# Substitutions in a minibinder against a HicB antitoxin

A helical aspartate, facing paired arginines of the starting binder, marked this site on a HicB family antitoxin from Lactobacillaceae. Nothing was measured experimentally: all structures and binding effects were computational predictions.

Target sequence: MKKKFQNVVDAYPVIISYDSNETEYPYFAHIVDLDSDTTGQSLEDVIKMARCAIGDEIIARQDEGLDVPKASRNVQADSKDDIVTYIDINVNKYRATIDNRTVKKTVTIPSYLNELGQEKGINFSEALTNTLREKLNI

Starting binder sequence: SLREILEELLNSKDISKSMRRLVRSMLRYIDRFERYGGGDSEREEKLASILRNGVSVSQIFEVHRIMREDLRIFARRRRR

Folding the sequences together gives this model.
């Protein structure tokens, strides 16, 4: 039985802290509403890791039939040195980026392109995939 | 076991508040894997072995990263 989940498009508050005693992964992110945590090597890295953690947790909760809370507002940090930021997520888009399944598509192309492409040893699937990534800006 | 190692670390006085939160999230990943009925004792033993030779911050991050990847794989399989 296929499950269809309502999309979640929101911006979740994240408290980012810095541990000066840690040299490799000094940034920590706490995702308040989902009680999830991650780390990063830089501020940019931890923001990227936090977006992934938000997506992973929401997907897991949806798959388990658990509640996915709406993002809180007016969140306060524990320390004046911490950063409170809001990190966007579109869960259906995130699901698509982590789906590594392939599908077959039947396409029609001009015969001369088929013949020349085969002669040159072009991987048609790879070429199509690359073009689609470009057009989707991903 | 991986759970026992992480629970011991959680009770340590020497870890930061942020590391404590990270370890708690790793324990929740274990709970989630068990609920999925897909516990992989070989995978969990491999992760535990990383931590048995010493618990460093970088080893904890490596295990955390692997567990999140495993969670993504489980999510994909359960959507069938």
């Amino acid at each position: 039985m296929k499950k269809k989940f309502q999309n979640v498009v929101d911006a979740y508050p994240v408290i980012i802290s810095y541990d000066s005693n840690e040299t490799e992964y000094p940034y920590f992110a706490h995702i308040v509403d989902l009680d999830s945590d991650t780390t990063g090597q830089s501020l940019e890295d931890v923001i990227k890791m936090a977006r992934c953690a938000i997506g992973d947790e929401i997907i897991a909760r949806q798959d388990e039939g658990l509640d996915v809370p709406k993002a809180s507002r007016n969140v306060q940090a524990d320390s004046k040195d911490d950063i409170v930021t809001y990190i966007d997520i579109n869960v259906n888009k995130y699901r698509a980026t982590i789906d590594n399944r392939t599908v077959k598509k039947t396409v029609t192309i001009p015969s001369y392109l088929n013949e020349l492409g085969q002669e040159k040893g072009i991987n048609f699937s790879e070429a199509l995939t690359n073009t689609l990534r470009e057009k989707l800006n991903i | 076991s991986l759970r026992e190692i992480l629970e011991e670390l959680l009770n340590s006085k020497d870890i930061s508040k942020s590391m404590r939160r990270l370890v708690r999230s790793m324990l929740r990943y274990i709970d989630r894997f068990e609920r999925y009925g897909g516990g992989d004792s070989e995978r969990e033993e491999k992760l535990a072995s990383i931590l048995r030779n010493g618990v460093s911050v970088s080893q904890i991050f490596e295990v955390h990263r692997i567990m999140r990847e495993d969670l993504r794989i489980f999510a994909r399989r359960r959507r069938r």

That aspartate, D56, lay opposite binder helix 4, which also reached target Y25, F28 and T39. Binder helix 2 ran past the target strand bearing D35 and D37 toward the helical E57 and E64. Each candidate was compared with the template, the best design at that point. All substitutions were in the binder.

## R78N

R78N, in helix 4, was predicted to be neutral. The arginine had only grazed target D63 and the asparagine found no stable partner, suggesting a peripheral position. The template was unchanged.

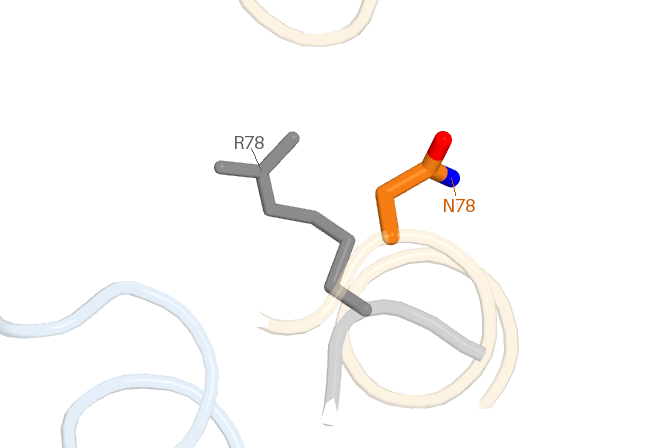
R78N, with the old side chain gray and the new one orange; no target residue, blue in these close-ups, lay near enough to draw. Only one of the repeated predictions is pictured each time, with dashes for its possible hydrogen bonds; some don't hold up in repeat predictions, and the text doesn't count them.

## A75V and R80S

A75V with R80S was predicted to be tolerated, without benefit. In helix 4, valine packed against target D63 and E64, where alanine had only brushed D63. In the terminal loop, serine gave up a faint contact with target M1. Neither was kept.

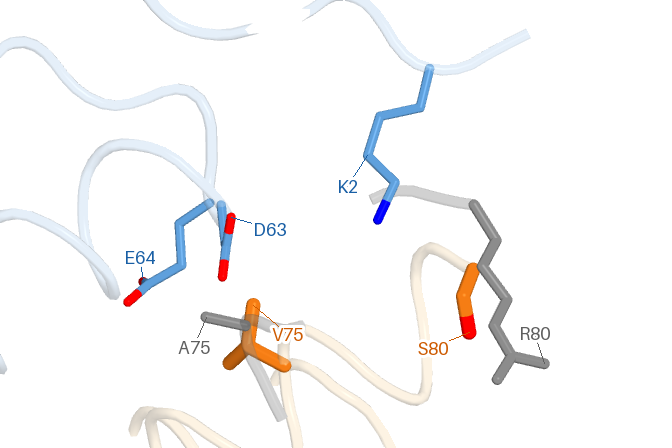
A75V and R80S with target K2, D63 and E64.

## L22A and Y36W

The calculation disfavored L22A with Y36W, both in helix 2, and gave no reliable pose. L22 had packed against target D37 and T39, while Y36 had touched and hydrogen-bonded to E64. Either substitution could have been responsible.

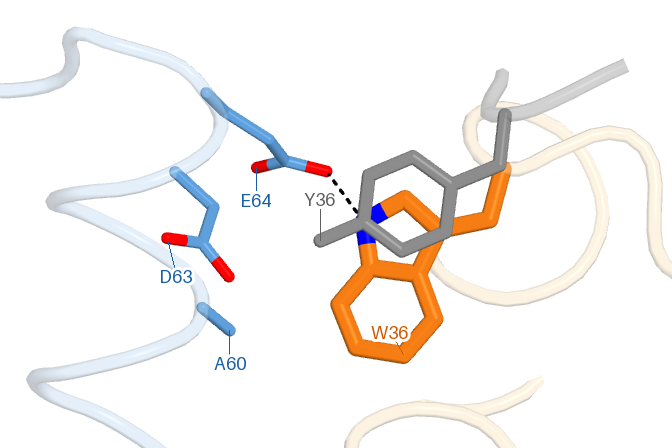
Y36W with target A60, D63 and E64.

## R28K and R79F

R28K with R79F was predicted to be beneficial and became the template. In helix 2, lysine kept the salt bridge to target D35 but lost the backbone hydrogen bond. In helix 4, phenylalanine packed against target D63 and E64, replacing an arginine close to target R95. Relief of that repulsion may have helped, although neither substitution was isolated.

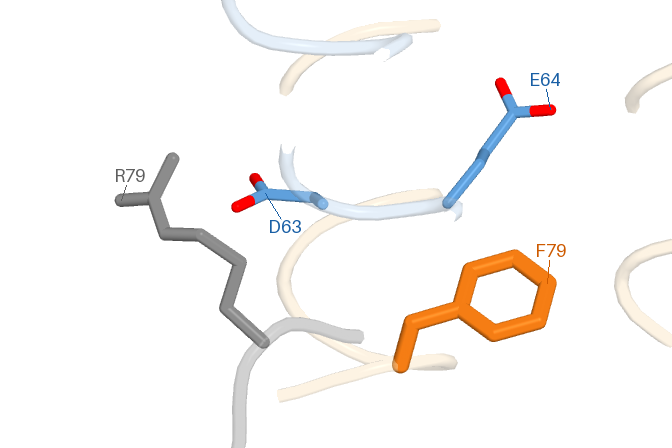
R79F with target D63 and E64.

## F61Y

F61Y, in helix 4, was predicted to be deleterious. Tyrosine preserved the packing against target Y25 and T39 and added a hydrogen bond to the Y25 backbone, so the contacts did not explain the rejection.

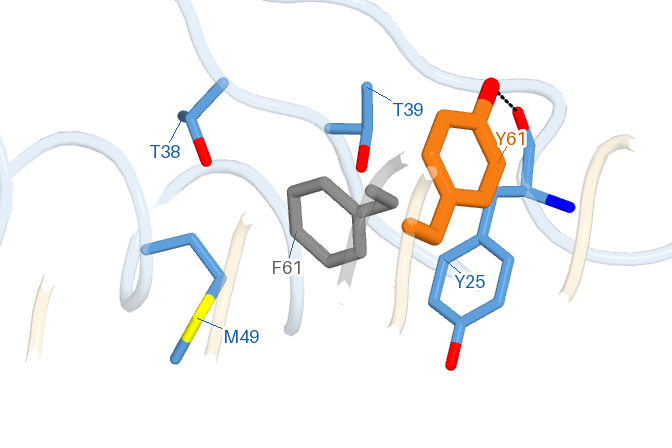
F61Y with target Y25, T38, T39 and M49.

## R32F and R72N

Together, R32F and R72N were predicted to be severely damaging, and no dependable pose emerged. R32 in helix 2 had formed salt bridges with target E57 and E64. R72 in helix 4 had paired with D56 and packed against I59 and I98. Removing both charges from this acidic surface plausibly caused the decline.

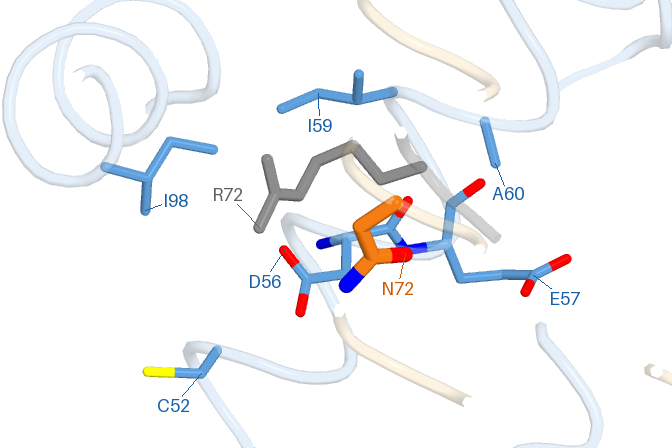
R72N, overlaid on the earlier pose, with target C52, D56, E57, I59, A60 and I98.

## S18P and Y36W

S18P with Y36W, both in helix 2, was favored by the calculation and carried forward. Proline packed against target F28, as serine had. Tryptophan kept the packing and hydrogen bond with E64 and extended its larger ring onto A60. Elsewhere, binder K17 and R21 gained salt bridges to target D78. Credit could not be divided, but the result pointed to L22A as the likelier problem in the earlier pairing.

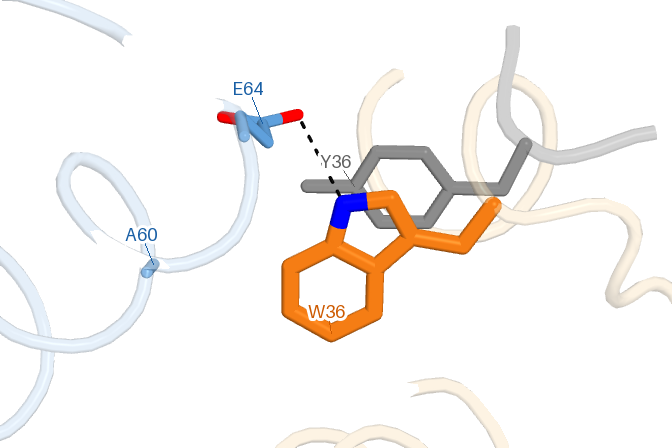
Y36W with target A60 and E64.

## F61Y and F79Y

F61Y with F79Y was predicted to be damaging and was discarded. Y61 packed against the same target residues as phenylalanine (E22, Y25, F28 and T39), while Y79 left D63 for D99. Since F61Y alone had been disfavored, the effect of F79Y remained unclear.

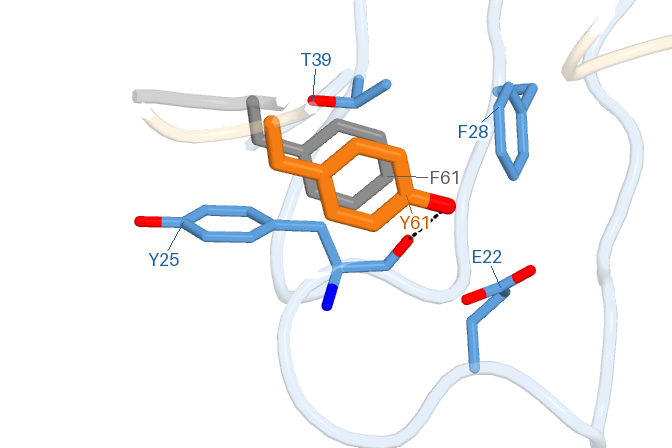
F61Y with target E22, Y25, F28 and T39.

## L22Y and V57K

The calculation disfavored L22Y with V57K. In helix 2, tyrosine traded target D37 for F28, keeping T38 and T39. In helix 4, lysine added a salt bridge to target E22. Meanwhile, binder F61 lost F28, and H64 lost its hold on T38 and the D37 backbone. The bulkier ring may have crowded these neighbors.

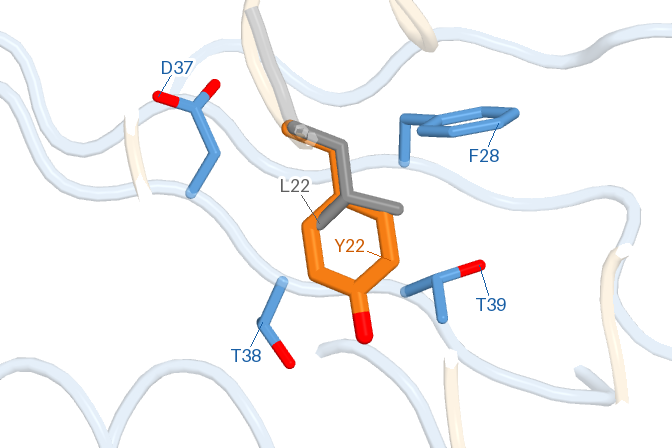
L22Y with target F28, D37, T38 and T39.

## Y29W and R72K

Y29W with R72K was predicted to be deleterious. Either ring at position 29, in helix 2, only skimmed target D37. Lysine still packed against D56 but formed no salt bridge, suggesting that arginine's reach and shape mattered as well as its charge.

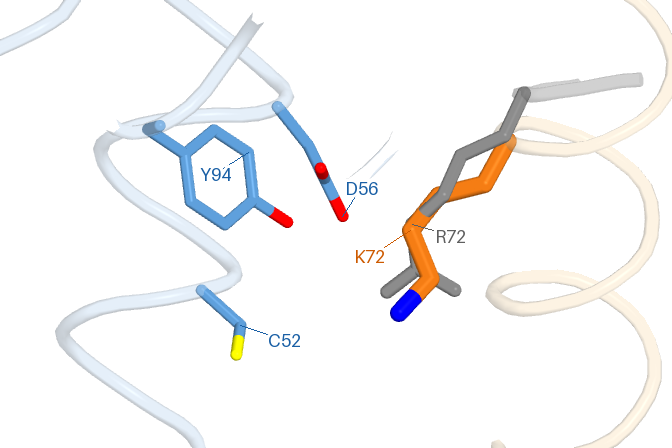
R72K with target C52, D56 and Y94.

## R72L

R72L alone was strongly disfavored by the calculation. Leucine packed against target I59 but abandoned D56. Every replacement at this position had now removed the charge or failed to form that salt bridge, supporting the inference that it anchored helix 4.

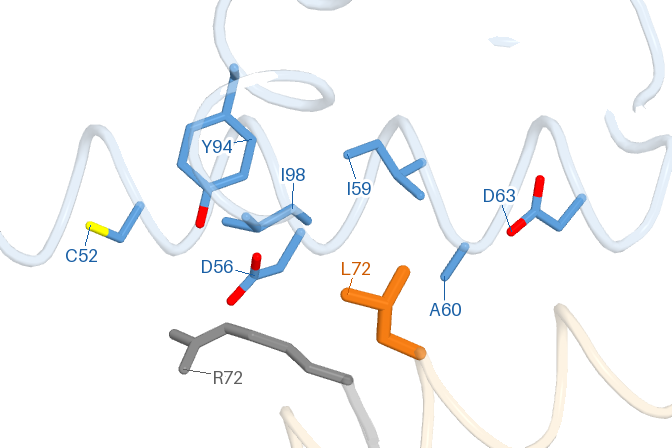
R72L with target C52, D56, I59, A60, D63, Y94 and I98.

## K28N and F79M

K28N with F79M was predicted to be highly deleterious. The short, uncharged asparagine lost the salt bridge to target D35 and found no lasting partner. Methionine left D63 and only grazed R95, D99 and R101. Either loss could have contributed.

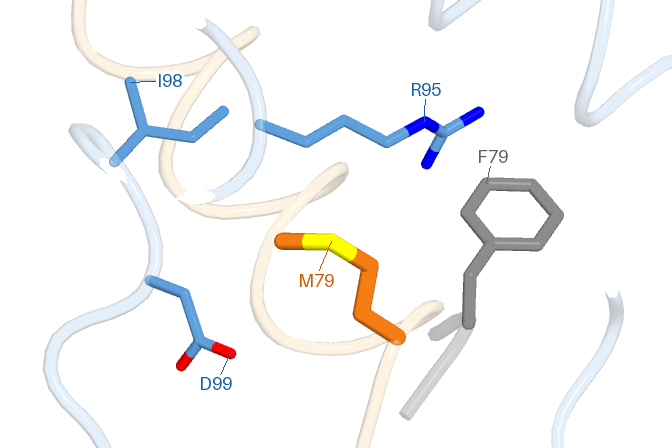
F79M with target R95, I98 and D99.

## F79Q and R80Q

F79Q with R80Q was predicted to be neutral, so the template stood. Q79 exchanged packing against target D63 for a hydrogen bond to R95, and Q80 removed a positive charge beside target R101. The effects may have offset each other, or the ring may have been dispensable, which would implicate K28N in the preceding candidate.

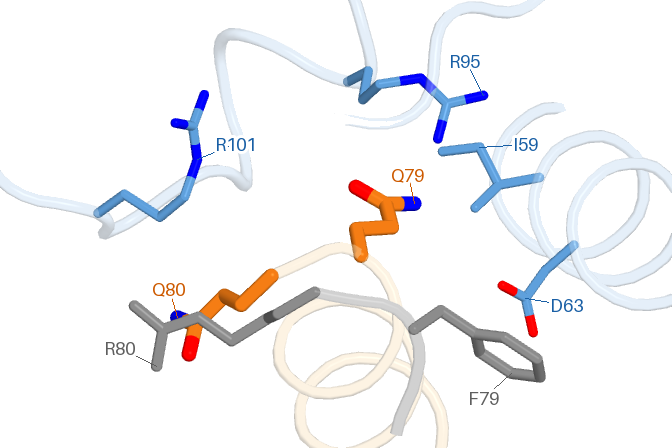
F79Q and R80Q with target I59, D63, R95 and R101.

## R32K and A75G

R32K with A75G was predicted to be very damaging. Lysine kept the salt bridge to target E57 but lost both the bridge to E64 and the packing against A60. Arginine's broad guanidinium group probably spanned the glutamates better. Glycine removed only a marginal D63 contact, but may also have destabilized helix 4.

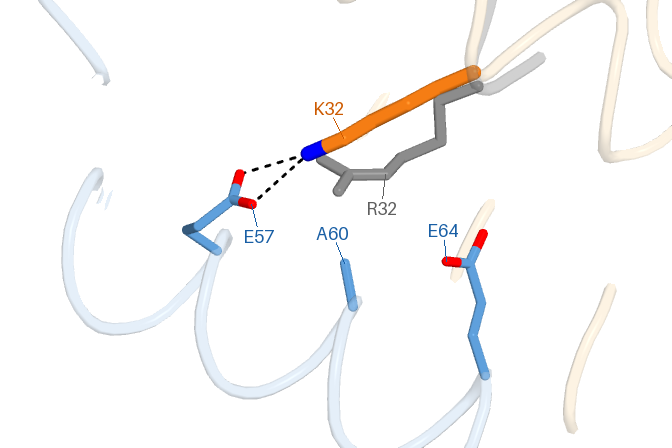
R32K with target E57, A60 and E64.

## S25N

S25N, in helix 2, was predicted to be advantageous and became the template. Serine had hydrogen-bonded to target D37. Asparagine kept that bond, packed against D37 and added hydrogen bonds to the backbone of D35 and D37. Its longer side chain, both donor and acceptor, appeared well matched to the strand's backbone. Binder K28 also gained a salt bridge to target E57.

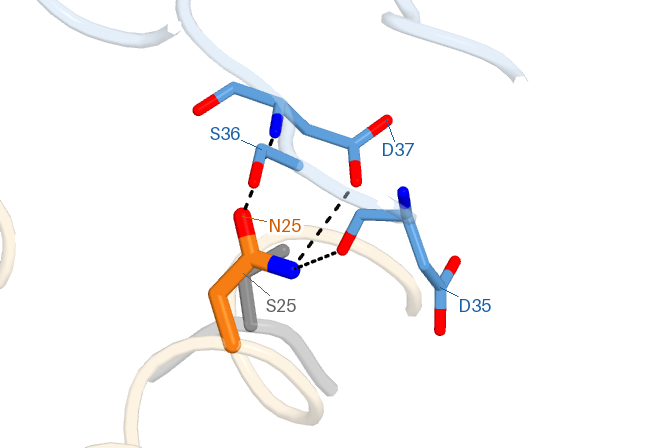
S25N with target D35, S36 and D37.

## R76Q and F79Q

R76Q with F79Q, both in helix 4, was disfavored by the calculation. Q76 hydrogen-bonded to the backbone of target I98, which arginine had only brushed, but Q79 traded packing against D63 for scattered, faint contacts. Binder R68 also lost its hydrogen bond to the target C52 backbone. The cause remained unresolved.

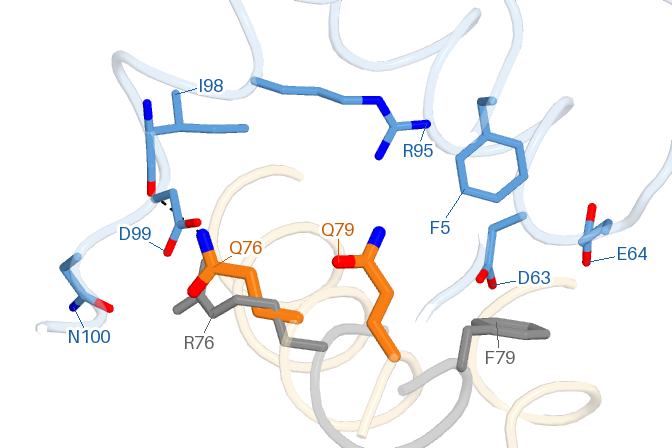
R76Q and F79Q with target F5, D63, E64, R95, I98, D99 and N100.

## F61Y

On the template carrying N25, F61Y was predicted to be deleterious. Tyrosine kept target Y25 and exchanged T38 for E22, F28 and T39, while binder S58 lost its contacts with E24 and Y25. Tyrosine had been disfavored in every setting despite differing contacts, perhaps because partly burying its hydroxyl was costly.

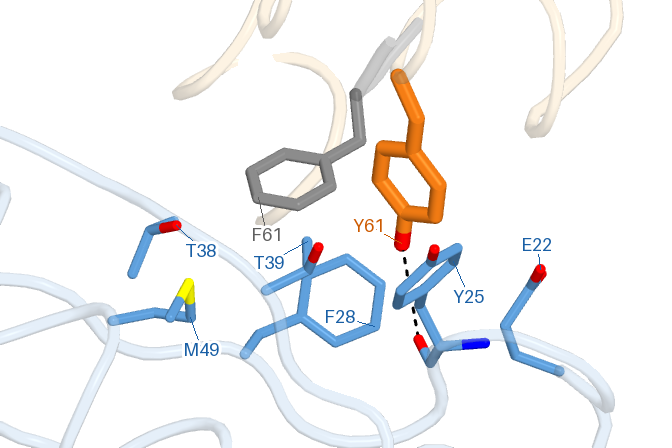
F61Y with target E22, Y25, F28, T38, T39 and M49.

## The resulting design

The best design carried S18P, S25N, R28K, Y36W and R79F. It was predicted to be far superior to the starting binder, with a confidently modelled interface.

Final binder sequence: SLREILEELLNSKDISKPMRRLVRNMLKYIDRFERWGGGDSEREEKLASILRNGVSVSQIFEVHRIMREDLRIFARRRFR

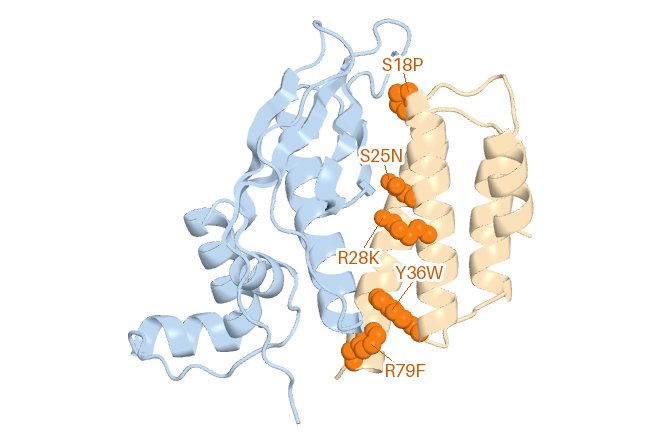
The final complex, with the target pale blue, the binder pale orange and the substituted side chains as orange spheres.

## What the predictions favored

Against the target's acidic helix, the predictions favored arginine at binder position 72, paired with D56 alongside R68, and at position 32, spanning E57 and E64. Along the strand, they favored asparagine at 25 for backbone hydrogen bonds, with a positive residue at 28 near D35 and E57. Packing was best served by leucine at 22 against D37 and T38, and by phenylalanine at 61 against Y25. Proline at 18, tryptophan at 36 and phenylalanine at 79 were favored only within paired substitutions, while position 78 appeared permissive.

The calculations argued most directly against leucine at 72 and tyrosine at 61. Paired substitutions also cautioned against lysine at 32 or 72, an uncharged residue at 28, and a much smaller or larger side chain at 22. An added hydrogen bond or salt bridge did not by itself ensure a predicted gain.